Student: The target is an IclR family transcriptional regulator from Alphaproteobacteria: MNGPARILAVLQLFETGGPVLTVDSIARGLKLSTSTAYRSVRALVKAGFLDPVAGAGYTLGPAFIRYDRLLRQSDRLSLIADPVMRDLLAVVGERGTIVLCRRFRECVMCVHEVRGREPFAETTYERGVAMPMFVGASSKAVLAFLPDRLLKAAYLANEAEIRATGPGTWEAFKAQMREIRRVGYAITDSEVAQGRIGLAAPIFRNGQAIAGISLVVTSSVLGRTRIEAFVPDLRRSAELITQRISRDSITTPR

The starting nanobody is: DVQLVESGGGLVQAGGSLGLSCAASGTSGFILKHGWYRQAPGKQREMVATSYLFGPKLYADSAKGRFTISRDNAKNTVYLQMNSLKPEDTAVYYCNYRSSDDDDEIENYWGQGTQVTVSS

Computed backbone of the complex, before any changes:
Amino acid sequence: MNGPARILAVLQLFETGGPVLTVDSIARGLKLSTSTAYRSVRALVKAGFLDPVAGAGYTLGPAFIRYDRLLRQSDRLSLIADPVMRDLLAVVGERGTIVLCRRFRECVMCVHEVRGREPFAETTYERGVAMPMFVGASSKAVLAFLPDRLLKAAYLANEAEIRATGPGTWEAFKAQMREIRRVGYAITDSEVAQGRIGLAAPIFRNGQAIAGISLVVTSSVLGRTRIEAFVPDLRRSAELITQRISRDSITTPR
Amino acid sequence: DVQLVESGGGLVQAGGSLGLSCAASGTSGFILKHGWYRQAPGKQREMVATSYLFGPKLYADSAKGRFTISRDNAKNTVYLQMNSLKPEDTAVYYCNYRSSDDDDEIENYWGQGTQVTVSS
């Protein structure tokens, strides 16, 4: 494992190993000498990505806070979407959470949320939370608009997972995606968390689905039939965001 | 290269518990997901529990509330804690890592499997 990969692998250990790791636990986890692990930790501490804490441990450091601030300042999609999301939340009477999720490789990650009135605003989707492309309304709203070649590739790469959590065959999965494309939205019940209903529509840039806007509610507050009454408002919100990002010269990328 | 070795399988009575472990030797590059799968005789291999990069843990409907996937970084070992076992859980259990190497090639590593038998 080369130097750059080793540094990233140290950070990855914090995903599963808890909020505090020691050099010894890092060395064992990566099968490194203690001296090699220490050099990697020292480099990360000097750069602010790790922070020493009492008891010879290390936690994720303040550089992540600084880079999150930079990301938020340049995130034109979230800035453009925020007022549209707030208007949609008002339409649903503040009964739920509006979530904006972006495609990030093999997952869809929440990058912005607008919470309604407590206690109705509970959600498992908040900034930094990700789902596989085949789980949840936001993910499916993006996934359904991939070209069929890429859709089949995604299915084959995750076939056992898709069978275990949803459609049991490629044909059933493909049919589900075709239906989402036809109606322009995805609706799910208890896929992410028990008793949560998600309603999502895709947002496009340059003809590609790059994100999803979602309404997430507890089923006891708004049942499946009642949430579907908001499909026109959700789709209109997604279309408005799509139109506004196409006009934003700052987000005109390569 | 990475080698994965499952252990902890065996015979257990219905309602009992069993802990599986998957020890990884070597380094696997950048880990994209890891998980547990099972295969009963004459059946397809099915997912039991997985954890994706940046994602939550996923569980098959048959495992939700009963099984827990976890990792011990100090031992470079992935675990599956199985509680409230049923005869339907009888299968060979496999662990899997999916990773990206230095050349951005996707690698899948599978163990040889450990037998779990649940008697009624």

Tutor: All structures and binding effects here are computed, not measured.

Student: Numbering sequentially, the binder's T27 in CDR1 rests against the target's M1. What is T27V's predicted effect on binding?

Tutor: Neutral. Valine finds no lasting partner, so the M1 contact seems dispensable. We keep the starting design as the baseline.

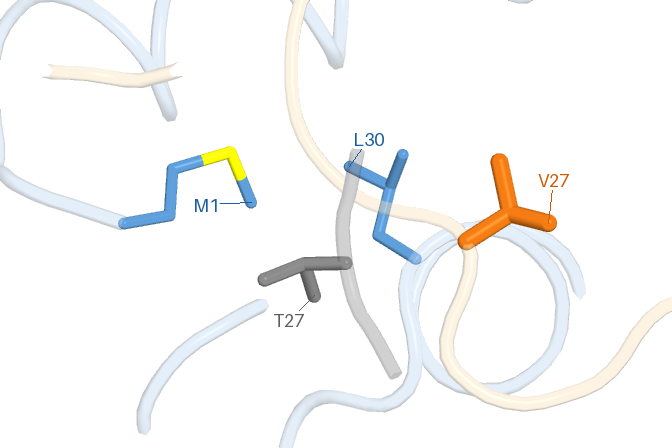
T27V near target M1 and L30, with the old side chain gray, the new orange and target residues blue. Each close-up shows one of several predicted models, with close polar atoms joined by dashes; a bond that most other predictions lack is treated as absent in the text.

Student: The binder's F54 in CDR2 lies against target M109. Is F54G predicted to bind tighter or looser?

Tutor: Tighter, and it becomes the baseline. Glycine forms a backbone hydrogen bond with target A130, while the binder's L53 gains contact with target E15. Removing the ring probably lets the loop settle closer.

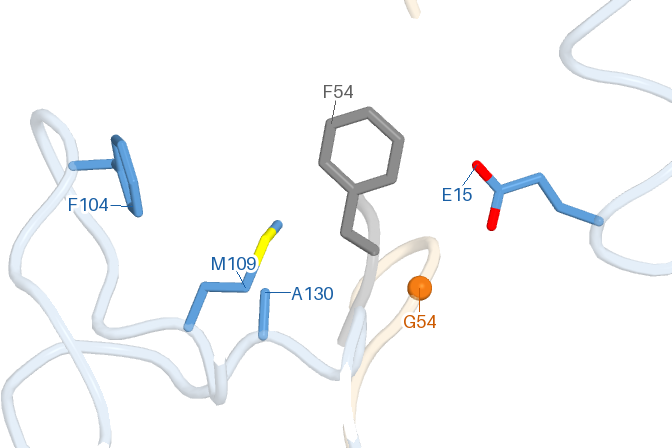
F54G with target E15, F104, M109 and A130.

Student: In CDR2, Y52 touches the target's P132, and L58 its F134 and V135. Would Y52W+L58M make the modelled complex more or less stable?

Tutor: Less stable, so the baseline stays. Tryptophan adds target F134 and methionine adds T165, but the binder shifts and loses its hydrogen bonds to Q12 and A130. Together, the larger side chains may displace it.

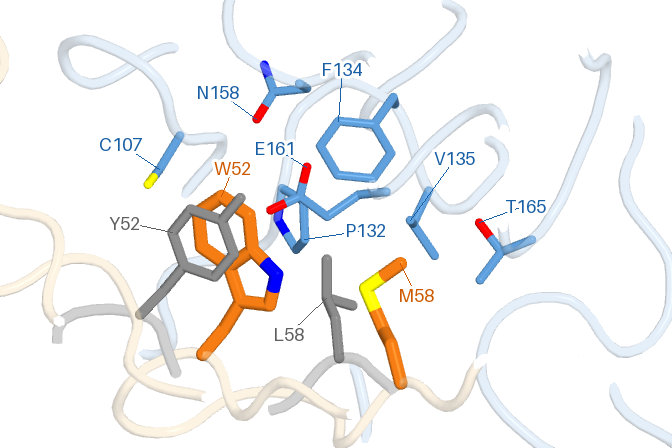
Y52W+L58M with target P132, F134, V135 and T165.

Student: Suppose those same residues become Y52R+L58T. Is that a predicted upgrade?

Tutor: No, a large downgrade, with no reliable binding arrangement. A charge and a small polar side chain probably suit this hydrophobic patch poorly.

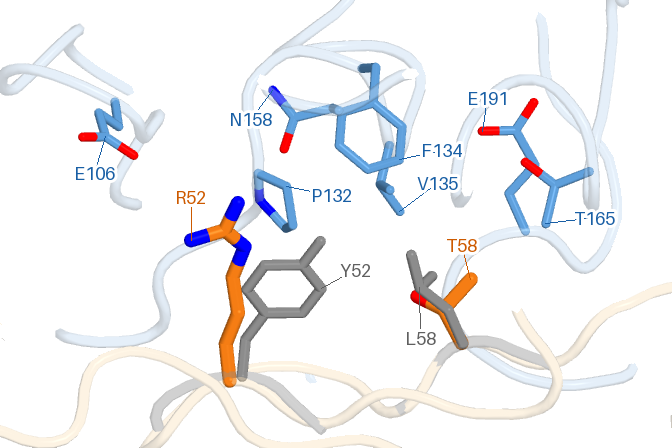
Y52R+L58T laid onto the baseline's pose, near target P132, F134 and V135.

Student: The binder's I31 hydrogen-bonds through its backbone to target Q12. In CDR3, R98 forms a salt bridge with target E106, which I106 grazes. Is I31Y+R98E+I106Q expected to bind worse?

Tutor: Yes, worse. Tyrosine keeps the bond and leans on Q12, but neither CDR3 replacement holds a contact. Reversing the charge near E106 is a plausible cause, though it isn't isolated.

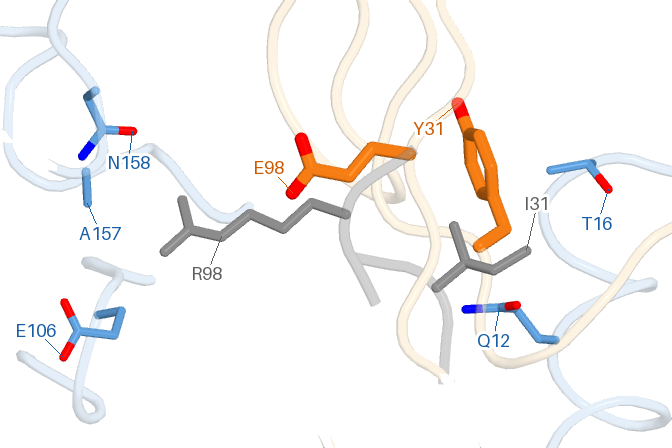
I31Y+R98E with target Q12, T16 and E106.

Student: The binder's T27 now only brushes the target, and P56 in CDR2 sits on target M131 and P132. How does T27Q+P56F affect predicted binding?

Tutor: Positively, giving a new baseline. Glutamine reaches target M1, and phenylalanine extends proline's contacts to V135 and V192, although the A130 bond goes. Covering more hydrophobic surface may explain the gain, but either change could contribute.

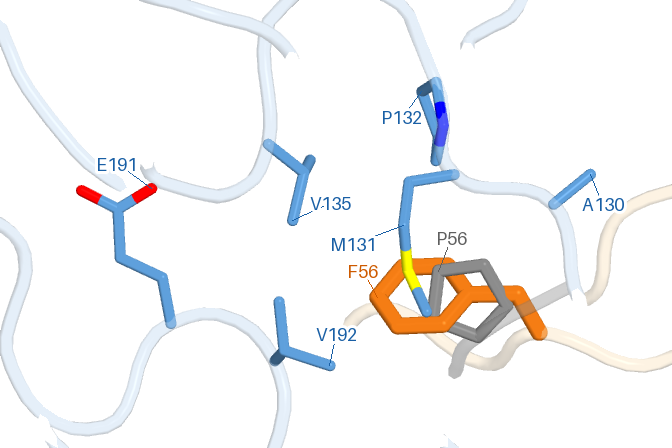
P56F with target M131, P132, V135 and V192.

Student: The binder's I106 has no steady partner. Is I106L tighter or looser in the model?

Tutor: Neither, so the baseline stands. Leucine also finds no partner, which probably explains the indifference.

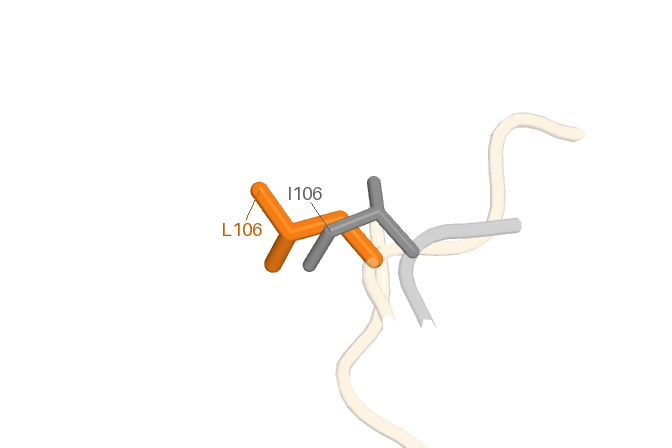
I106L, with no target residue close enough to draw.

Student: The binder's F56 covers target M131, P132, V135 and V192. Would F56R raise or lower predicted stability?

Tutor: Lower it sharply, leaving no dependable placement. This single change suggests that the nonpolar patch accommodates a ring much better than a charge.

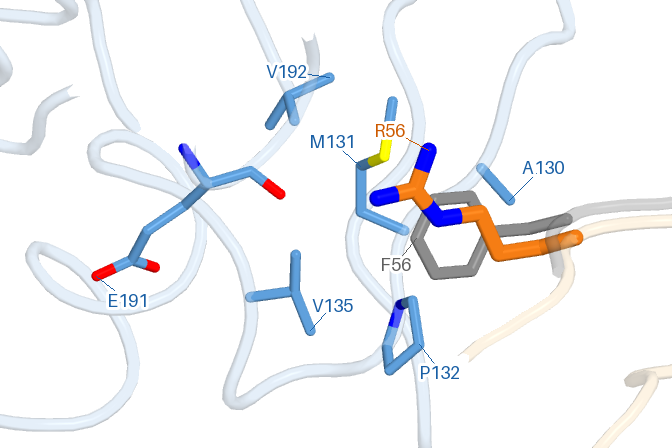
F56R with target M131, P132, V135 and V192.

Student: Take that same F56, plus T50 in CDR2, which skims target E161. Would T50K+F56Y be a predicted upgrade?

Tutor: No, more of a wash, and it isn't kept. Lysine forms a salt bridge with E161, but the binder's K33 loses its own. Tyrosine trades target V192 for a hydrogen bond to E191's backbone. These exchanges may cancel.

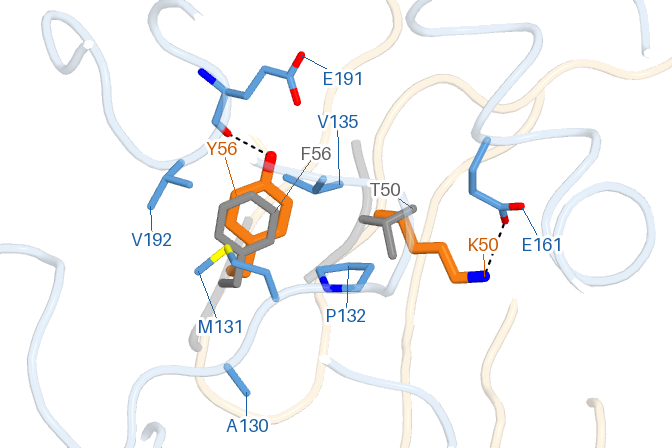
T50K+F56Y with target V135, E161, E191 and V192.

Student: The binder's I31 and G54 make backbone hydrogen bonds to target Q12 and E15. Its T50 skims E161, and its L58 touches F134, V135, E161 and T165. Is I31L+T50L+G54F+L58V predicted to be worse?

Tutor: Yes, far worse, with no convincing pose. Restoring the ring at 54 may crowd the loop, and valine may fall short of leucine's partners, but four changes obscure the cause.

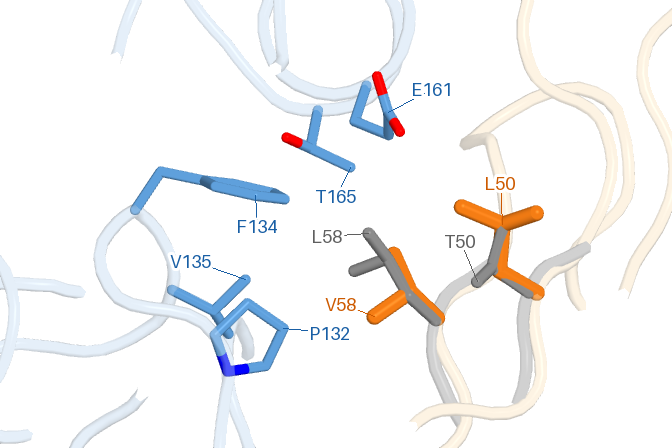
T50L+L58V with target F134, V135, E161 and T165.

Student: The binder's Y52 touches target P132 and its L53 touches Q12, while K57 and S100 have no regular partners. What is the computed effect of Y52W+L53F+K57E+S100I?

Tutor: Positive, and this becomes the baseline. Tryptophan spans target P132, F134 and E161, and phenylalanine lies on E15, F104 and M109. Glutamate remains unpaired, and isoleucine just grazes R105. The rings plausibly bury more surface. Y52W also appeared in a weaker design, so its value may depend on its neighbors.

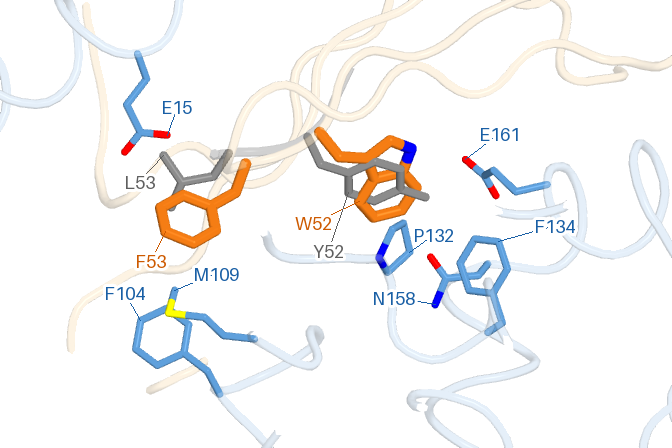
Y52W+L53F with target F104, M109, P132 and F134.

Student: In CDR1, Q27 touches target M1 and K33 forms a salt bridge with target E161. In CDR3, S99 has no partner. Is Q27T+K33L+S99L predicted to be tighter or looser?

Tutor: Tighter, so it is the new baseline. The new side chains touch little, and the binder's I31 and G54 lose their hydrogen bonds. However, its R98 now pairs with target E161, and its F30 settles on F104 and R105. Removing lysine may free E161 for arginine, an indirect gain.

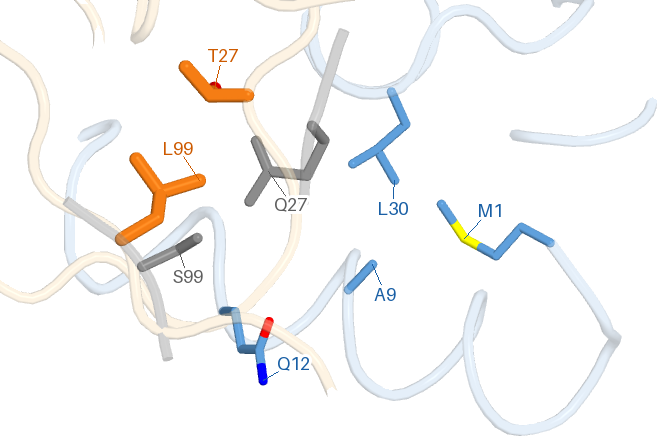
Q27T+S99L near target M1, Q12 and L30.

Student: The binder's G26 brushes target G29 and K31, and its L32 touches E106. Its G54 grazes E15 and A130, and its F56 covers the M131 patch. Would G26E+L32V+G54A+F56L make the modelled complex more or less stable?

Tutor: Much less stable. Valine loses target E106, leucine misses V135 and V192, and the binder's F30 and F53 both leave F104. Glutamate and alanine make only glancing contacts. The smaller side chains at 32 and 56 probably cost packing, though neither is isolated.

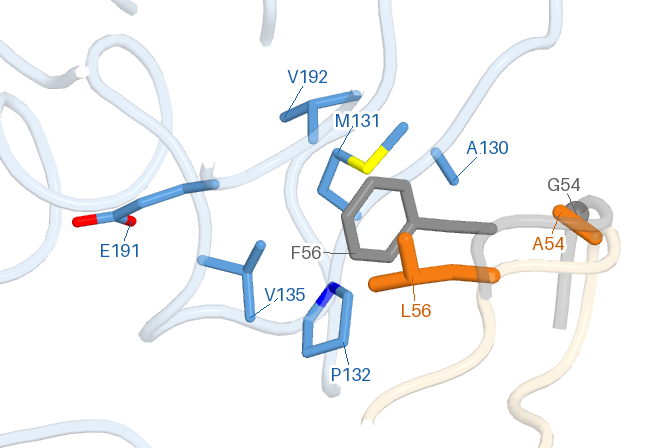
G54A+F56L with target A130, M131, V135 and V192.

Student: The binder's R98 pairs with target E161 and hydrogen-bonds to A157's backbone. Would R98W be an upgrade in the model?

Tutor: No, a steep downgrade, and the binder has no trustworthy pose. Tryptophan is bulky and uncharged, so it presumably cannot replace arginine's polar links.

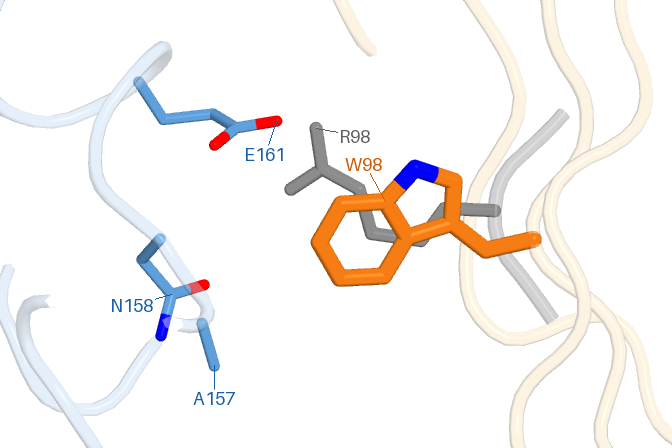
R98W with target A157, N158 and E161.

Student: Take that arginine again, plus the binder's I106, which grazes target A157. Is R98H+I106K expected to bind worse?

Tutor: Yes, much worse. Histidine hydrogen-bonds to target E106 instead, lysine finds no partner, and the binder's D104 loses its salt bridge with target R105. Histidine is probably too short and too weakly charged to hold E161.

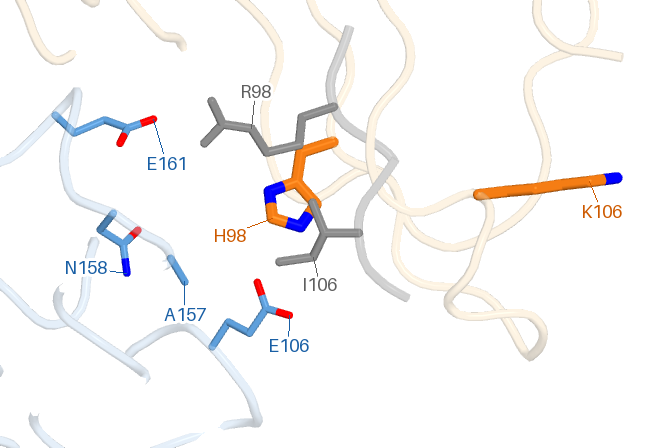
R98H+I106K with target E106, A157 and E161.

Student: The binder's G29 brushes target Q12, its L58 touches F134, E161 and T165, and its R98 holds A157 and E161. What does G29S+L58T+R98W do to predicted binding?

Tutor: The effect is strongly negative, with no credible arrangement. R98W did that alone, so this says little about the other two changes.

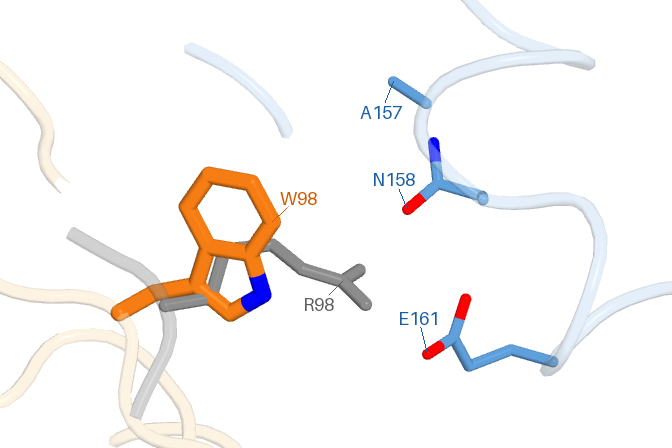
R98W laid onto the baseline's pose, near target A157, N158 and E161.

Student: Which design is best overall?

Tutor: The one carrying K33L+Y52W+L53F+F54G+P56F+K57E+S99L+S100I, with position 27 back at threonine. It is predicted to bind far better than the start: DVQLVESGGGLVQAGGSLGLSCAASGTSGFILLHGWYRQAPGKQREMVATSWFGGFELYADSAKGRFTISRDNAKNTVYLQMNSLKPEDTAVYYCNYRLIDDDDEIENYWGQGTQVTVSS

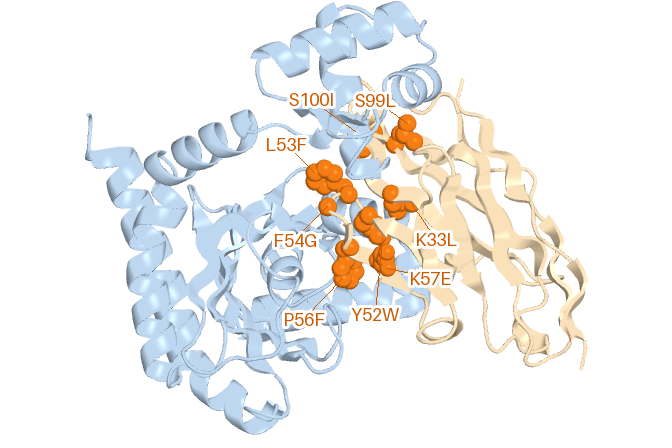
The final complex, with the target pale blue, the binder pale orange and side chains that differ from the start as orange spheres.

Student: What does this target want from a binder?

Tutor: The predictions favor an aromatic CDR2: W52 on target P132 and F134, F53 on F104, C107, M109 and A130, and F56 on M131, P132, V135 and V192. They also favor glycine at 54. Leucine at 58 looks worth keeping, although it was only replaced alongside other changes.

On the target's helix, they favor the binder's R98 pairing with E161, with framework Y37 and M47 packed alongside. The binder's F30, L32 and D104 add contacts along target F104 to E106, while binder positions 27 and 106 appear more forgiving.

The predictions argue against arginine at 56, a large ring at 54 and replacing R98. Designs that put arginine at 52, or shrink 56 or 58, also fare poorly in the model, though those changes never came alone.